Interviewer: Which surface of the target, a Knr4/Smi1-like domain-containing protein from Planctomycetia, does this minibinder cover?

Designer: A helical face rich in tryptophan, together with neighbouring loops carrying aromatic, charged and glycine residues. The binder lays three strands and a loop across it. Structures and outcomes here are a model's predictions of the interface, not measurements.

Interviewer: The target sequence is MRKLWARIKAALRASAPDRLAVLAGGATPEVIADAETRLGVTLPVDVRESYAVHNGSGDADVLAHRTMGLIDVPLLSLDAVVRDREMWLGWWEDGSFDDRRADPRGPVRAQWWCRGWVPVTWDGGGDHLCIDLDPASGGVSGQVIYFCHEVGPVEVVAPSWRAYLEGYAADLESGRLRFEGGELVALG

The starting binder is MKMTRKEASEYVLKKHGYDSKKHRYKASLYPSNSGKINVFITVWDEKGNYTFLLEKLPASEVE

How do we keep track?

Designer: All substitutions are in the binder, and every residue we mention numbered above 63 is the target's. Each trial is built on and compared with the reference, the best design so far.

Interviewer: Take Tyr30Lys/Tyr50Gln first.

Designer: Tyr30, on the first strand, rests against Arg100, His149 and Glu150 and hydrogen-bonds to the His149 backbone. Tyr50, on the third, hydrogen-bonds to Arg83 and Asp84 and touches Trp122. The variant ranks far lower, with no reliable placement on the target. Losing two rings probably removes much packing, though their shares can't be separated.

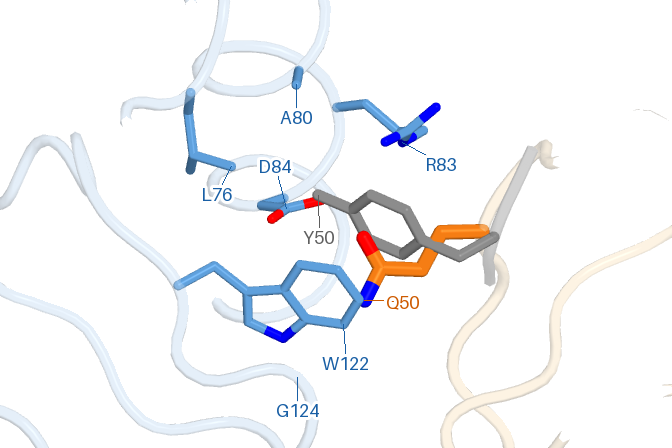
Tyr50Gln overlaid on the earlier pose near Arg83, Asp84 and Trp122, with the old side chain gray, the new one orange and target residues blue. These views use one predicted model apiece and draw its polar contacts as dashes; the discussion ignores those that don't recur across predictions.

Interviewer: What about Lys26Gln/Ser32His?

Designer: Lys26, on the first strand, only grazes Asp123 and Gly124, while Ser32, in the loop, hydrogen-bonds to Asp99. Predicted affinity decreases sharply, and the model finds no convincing complex. Histidine may crowd the loop, or the lysine's charge may matter.

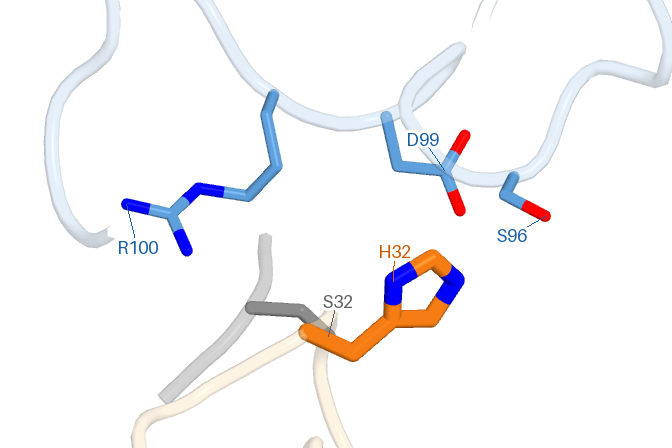
Ser32His beside the target's Ser96, Asp99 and Arg100.

Interviewer: And Tyr50Val alone?

Designer: That replaces the tyrosine spanning Arg83, Asp84 and Trp122. The predicted effect is strongly negative, leaving no dependable pose. Valine presumably lacks both the reach and the hydrogen-bonding group this site favors.

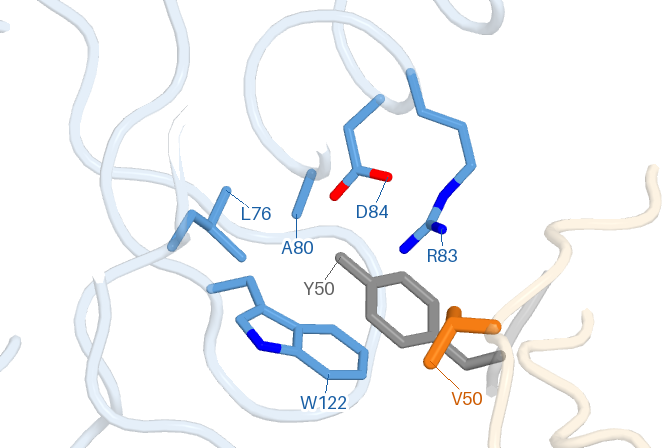
Tyr50Val with the target's Arg83, Asp84 and Trp122.

Interviewer: How does Tyr30Phe/Asn33Leu fare?

Designer: Tyr30 has its hydroxyl bond to His149, and Asn33, in the loop, holds Asp99 through both backbone and side chain. This variant ranks higher and becomes the reference. Phe30 keeps the ring's partners and adds Phe97, while Leu33 retains the backbone pairing and lies against Asp99. The two side-chain hydrogen bonds seem dispensable, and nonpolar groups may be easier to bury, but neither substitution can take sole credit.

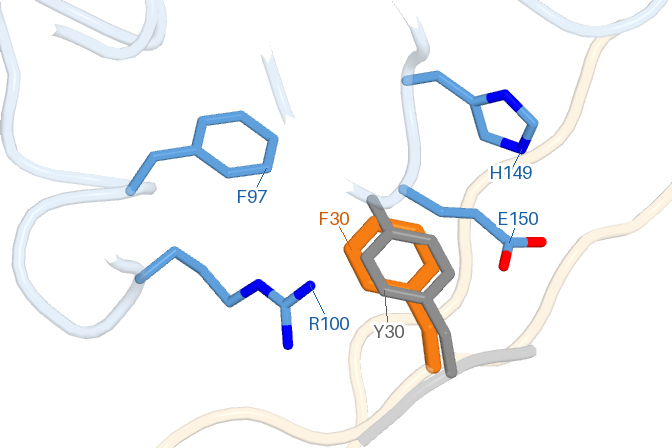
Tyr30Phe among the target's Phe97, Arg100, His149 and Glu150.

Interviewer: What happens with Thr42Asn/Phe52Val?

Designer: Thr42, on the second strand, leans on Trp122. Phe52, on the third, contacts Asp84, Met87, Trp91 and Trp122. The pair is predicted to bind much worse, and its position on the target is uncertain. Asparagine may be a poorer fit for the strand and for Trp122, but valine could also contribute.

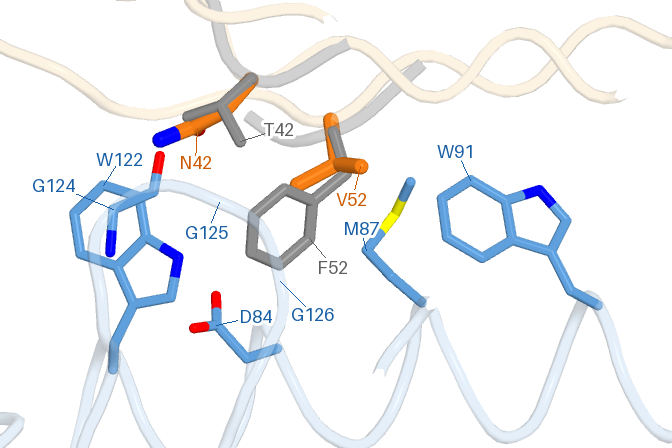
Thr42Asn/Phe52Val overlaid on the earlier pose near Met87, Trp91 and Trp122.

Interviewer: Next is Ser34Lys.

Designer: Ser34, in the loop, touches Asp99 and hydrogen-bonds to it. Predicted affinity decreases. Lys34 finds no lasting partner, and Leu33 trades its backbone-to-backbone bond with Asp99 for a different backbone bond to that residue. A short hydroxyl apparently serves this aspartate better than a long, flexible cation.

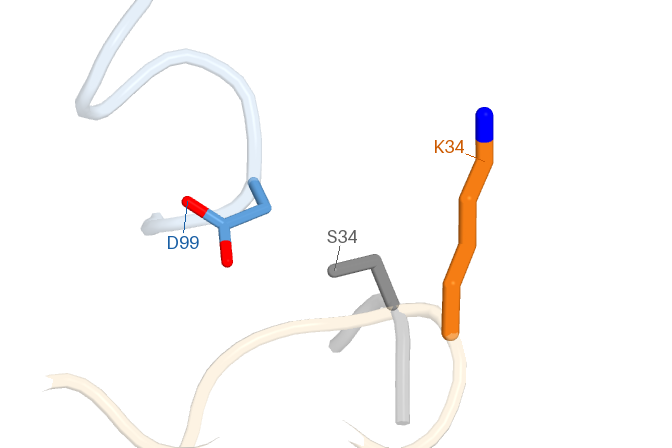
Ser34Lys beside the target's Asp99.

Interviewer: And Ser28Tyr/Leu33Asn?

Designer: Ser28, on the first strand, hydrogen-bonds to His149 and Glu150, and Leu33 sits against Asp99. The design ranks much lower, without a trustworthy pose. Since the starting binder docks with Asn33, the likelier cause is tyrosine crowding the serine's site.

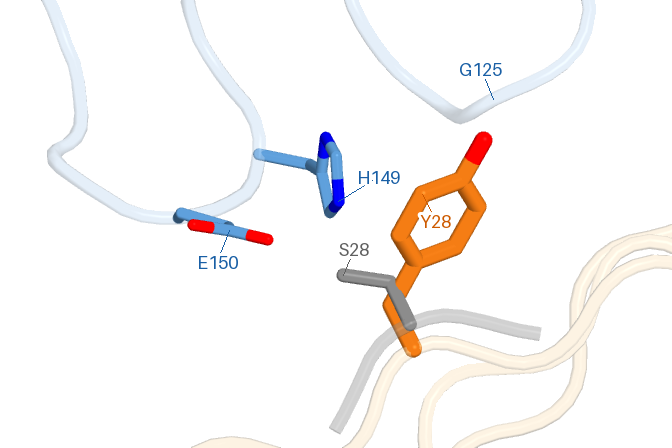
Ser28Tyr near the target's Gly125, His149 and Glu150.

Interviewer: What does Ser28Gln/Pro31Ile do?

Designer: It replaces that same serine between His149 and Glu150, plus Pro31, whose backbone hydrogen-bonds to Arg100. The predicted effect is heavily negative, with no settled binding mode. Glutamine may be too long here, and losing proline may loosen the entry to the loop.

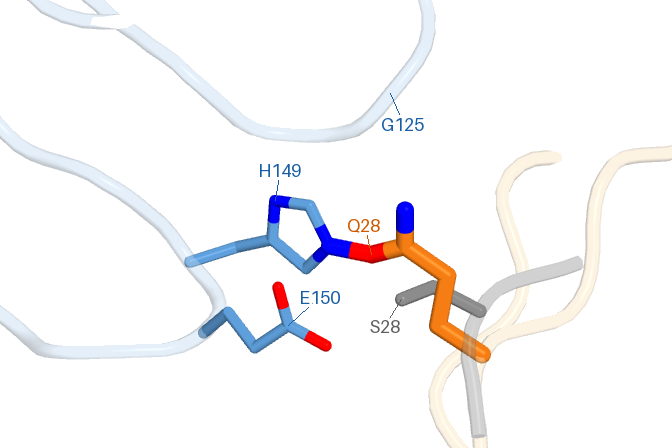
Ser28Gln near the target's Gly125, His149 and Glu150.

Interviewer: How about Ser32Asp/Phe52His?

Designer: Ser32 bonds to Asp99, and Phe52 lies among Asp84, Met87, Trp91 and Trp122. The ranking is essentially unchanged, so the reference stays. His52 keeps all those neighbours except Asp84. Asp32 touches Asp99 and Arg100, bringing two negative charges close, and Asp99 loses its hydrogen bond to Ser34 and its salt bridge to Lys56. Nearby Arg100 may soften the repulsion, but the contacts don't explain why these losses cost so little.

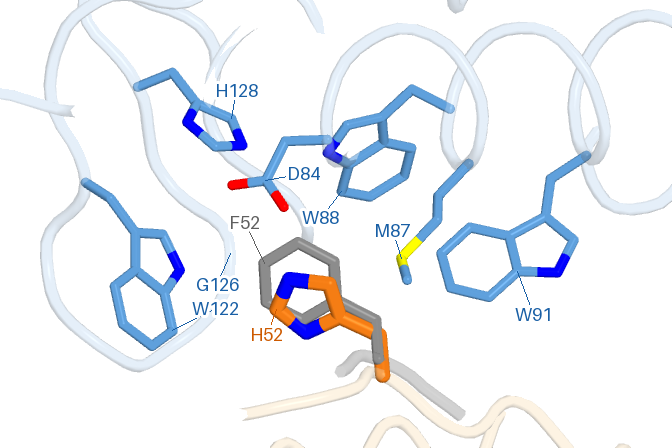
Phe52His among the target's Asp84, Met87, Trp91 and Trp122.

Interviewer: Then Ser32His/Tyr50Phe?

Designer: Ser32 engages Asp99, while Tyr50 bonds to Arg83 and Asp84. Predicted affinity decreases steeply. Phe50 touches Leu76 and Trp122 but loses both charged partners. His32 still bonds to Asp99, yet Leu33's backbone pairing, Ser34's hydrogen bond and Phe30's contact with Phe97 disappear. Both ends of the interface seem to suffer.

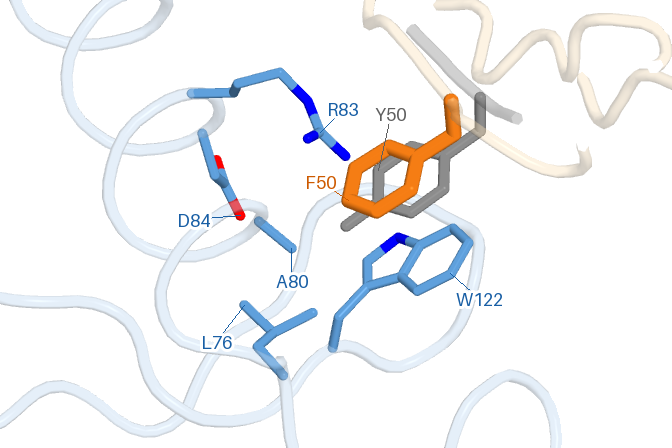
Tyr50Phe near the target's Leu76, Arg83, Asp84 and Trp122.

Interviewer: And the charged pair Leu33Lys/Tyr50Asp?

Designer: Leu33 pairs its backbone with that of Asp99, and Tyr50 spans Arg83, Asp84 and Trp122. This one is predicted to bind far worse. Asp50 forms a salt bridge with Arg83 but sits close to Asp84, which probably repels it. Lys33 touches Asp99 without the backbone pairing, and Lys56 loses its salt bridge. Matching one charge appears insufficient on so mixed a surface.

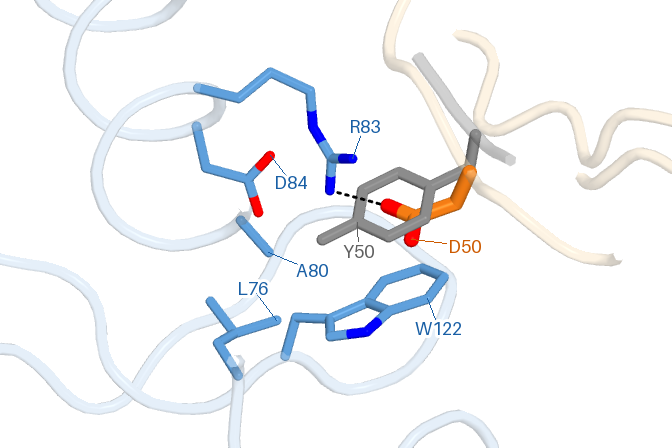
Tyr50Asp beside the target's Arg83, Asp84 and Trp122.

Interviewer: What of Lys26Ser/Phe52His?

Designer: Lys26 brushes Asp123, Gly124 and Gly125, and Phe52 lies against the helical face and Trp122. The variant ranks lower. Ser26 no longer reaches Asp123, and His52 again gives up Asp84. As His52 was part of a neutral pair, the lysine may contribute more than its light contacts suggest, though that isn't isolated.

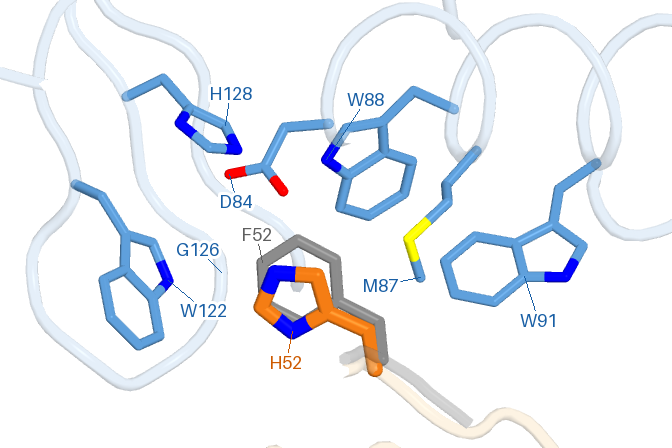
Phe52His with the target's Asp84, Met87, Trp91 and Trp122.

Interviewer: What does Asn38Tyr bring?

Designer: Asn38, on the second strand, makes only glancing contact with Arg100. The predicted effect is positive, and this becomes the reference. Tyr38 lies against Phe97, Asp99 and Arg100 and hydrogen-bonds to the Ser96 backbone, which Lys56 releases. Leu33 and Ser34 also gain backbone bonds to Asp99. The ring probably fills unused space and steadies the neighbouring loop.

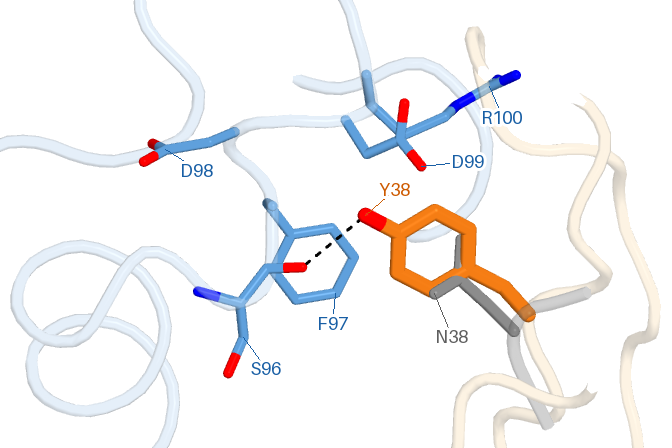
Asn38Tyr against the target's Ser96, Phe97, Asp99 and Arg100.

Interviewer: And Ser32Gly/Phe52Ser?

Designer: Ser32 has its bond to Asp99, and Phe52 its packing with Asp84, Met87, Trp91 and Trp122. Predicted affinity increases, so both substitutions enter the reference. Gly32 hardly meets Asp99 and Arg100, Ser52 touches only Met87, and Lys56 regains its bond to the Ser96 backbone. Contacts alone don't explain the gain. Glycine might let the loop settle, and the large ring at 52 appears unnecessary in this setting.

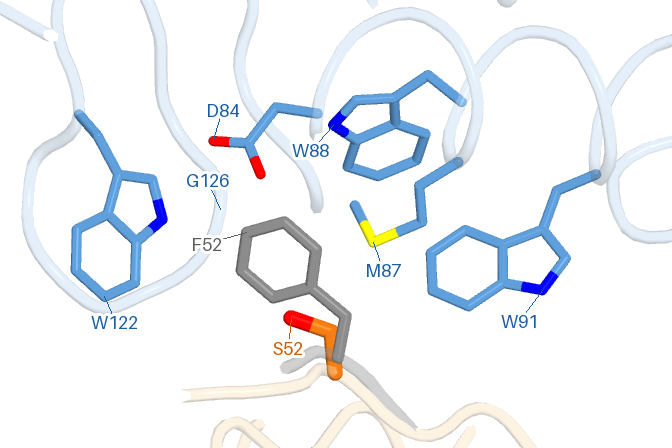
Phe52Ser near the target's Met87, Trp91 and Trp122.

Interviewer: How does Gly32Thr compare?

Designer: Gly32 only skims Asp99 and Arg100. With threonine, the binder is predicted to bind worse. Thr32 hydrogen-bonds to Asp99, but Phe30 loses Arg100, Tyr38 loses its packing on Asp99, and Lys56 lets go of Ser96. The branched side chain seems to disturb more than its new bond repays.

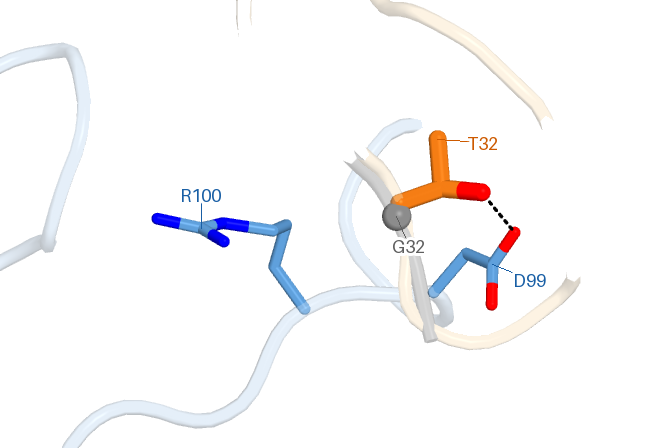
Gly32Thr beside the target's Asp99 and Arg100.

Interviewer: What about Ser34Glu/Tyr38Arg?

Designer: Ser34 bonds to Asp99 through backbone and side chain, while Tyr38 covers the stretch from Ser96 to Arg100. The pair ranks far lower. Glu34 has no stable contact. Arg38 gains a salt bridge to Asp99 but approaches Arg100, and Leu33's backbone pairing and Phe30's contact with Phe97 are lost. Like charges at both positions plausibly unsettle the loop.

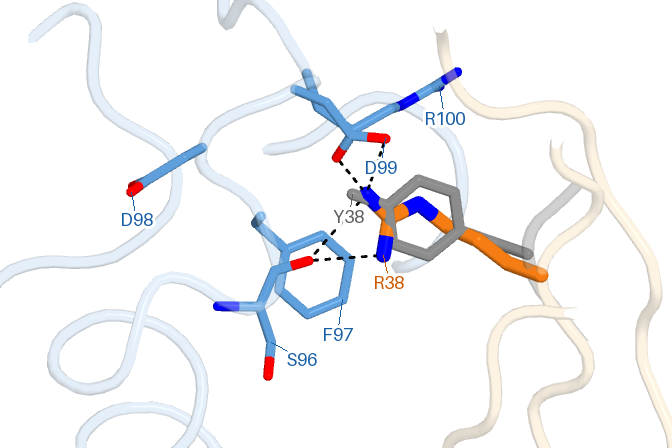
Tyr38Arg near the target's Ser96, Phe97, Asp99 and Arg100.

Interviewer: And Tyr50Phe by itself?

Designer: Tyr50 hydrogen-bonds to Arg83 and Asp84 and rests on Arg83 and Trp122. The predicted effect is negative. Phe50 retains only Trp122, and a new contact between Ser52 and Trp91 doesn't compensate. With just the hydroxyl removed, this is good evidence that it contributes alongside the ring.

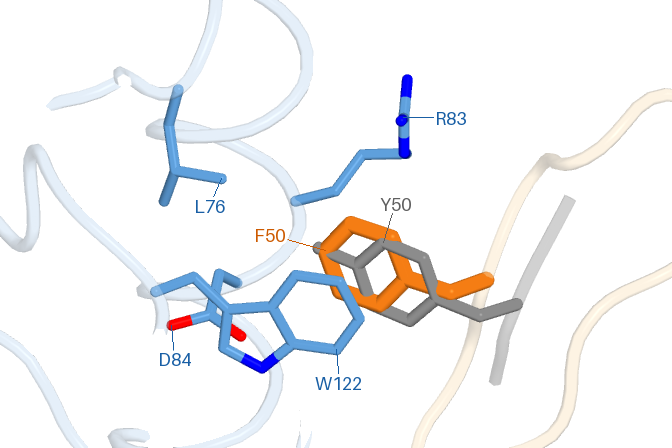
Tyr50Phe with the target's Arg83, Asp84 and Trp122.

Interviewer: Which design comes out best overall?

Designer: The one carrying Tyr30Phe/Ser32Gly/Asn33Leu/Asn38Tyr/Phe52Ser. It ranks far higher than the start, and its predicted interface is confident.

Its sequence is MKMTRKEASEYVLKKHGYDSKKHRYKASLFPGLSGKIYVFITVWDEKGNYTSLLEKLPASEVE

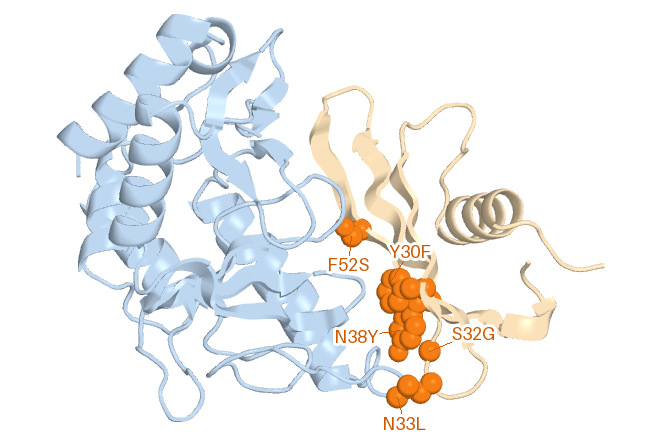
The whole final complex, with the target pale blue, the binder pale orange and side chains that differ from the start as orange spheres.

Interviewer: So what does this target want from a binder?

Designer: The predictions favor tyrosine at binder position 50, with its ring on Trp122 and its hydroxyl available to Arg83 and Asp84. At the other end they favor Phe30 and Tyr38 against Phe97 and Arg100. Around Asp99 they prefer a compact, uncharged loop, with Gly32, Leu33 and Ser34 relying largely on backbone bonds and one short hydroxyl.

Ser28, bonding to His149 and Glu150, looks worth keeping small, and Lys26, Pro31 and Thr42 look worth retaining, although all four are changed only in pairs. Phe40, Trp44 and Leu54 cover the target's tryptophans in the model but go untested, while position 52 can be as small as serine.

The things to avoid are replacing Tyr50, adding bulk at 28 or 32, and putting long charged side chains in the loop. Charges aimed at Arg83 or Asp99 also look risky, since each has an oppositely charged neighbour, and the variants that gain those salt bridges are predicted to bind much worse.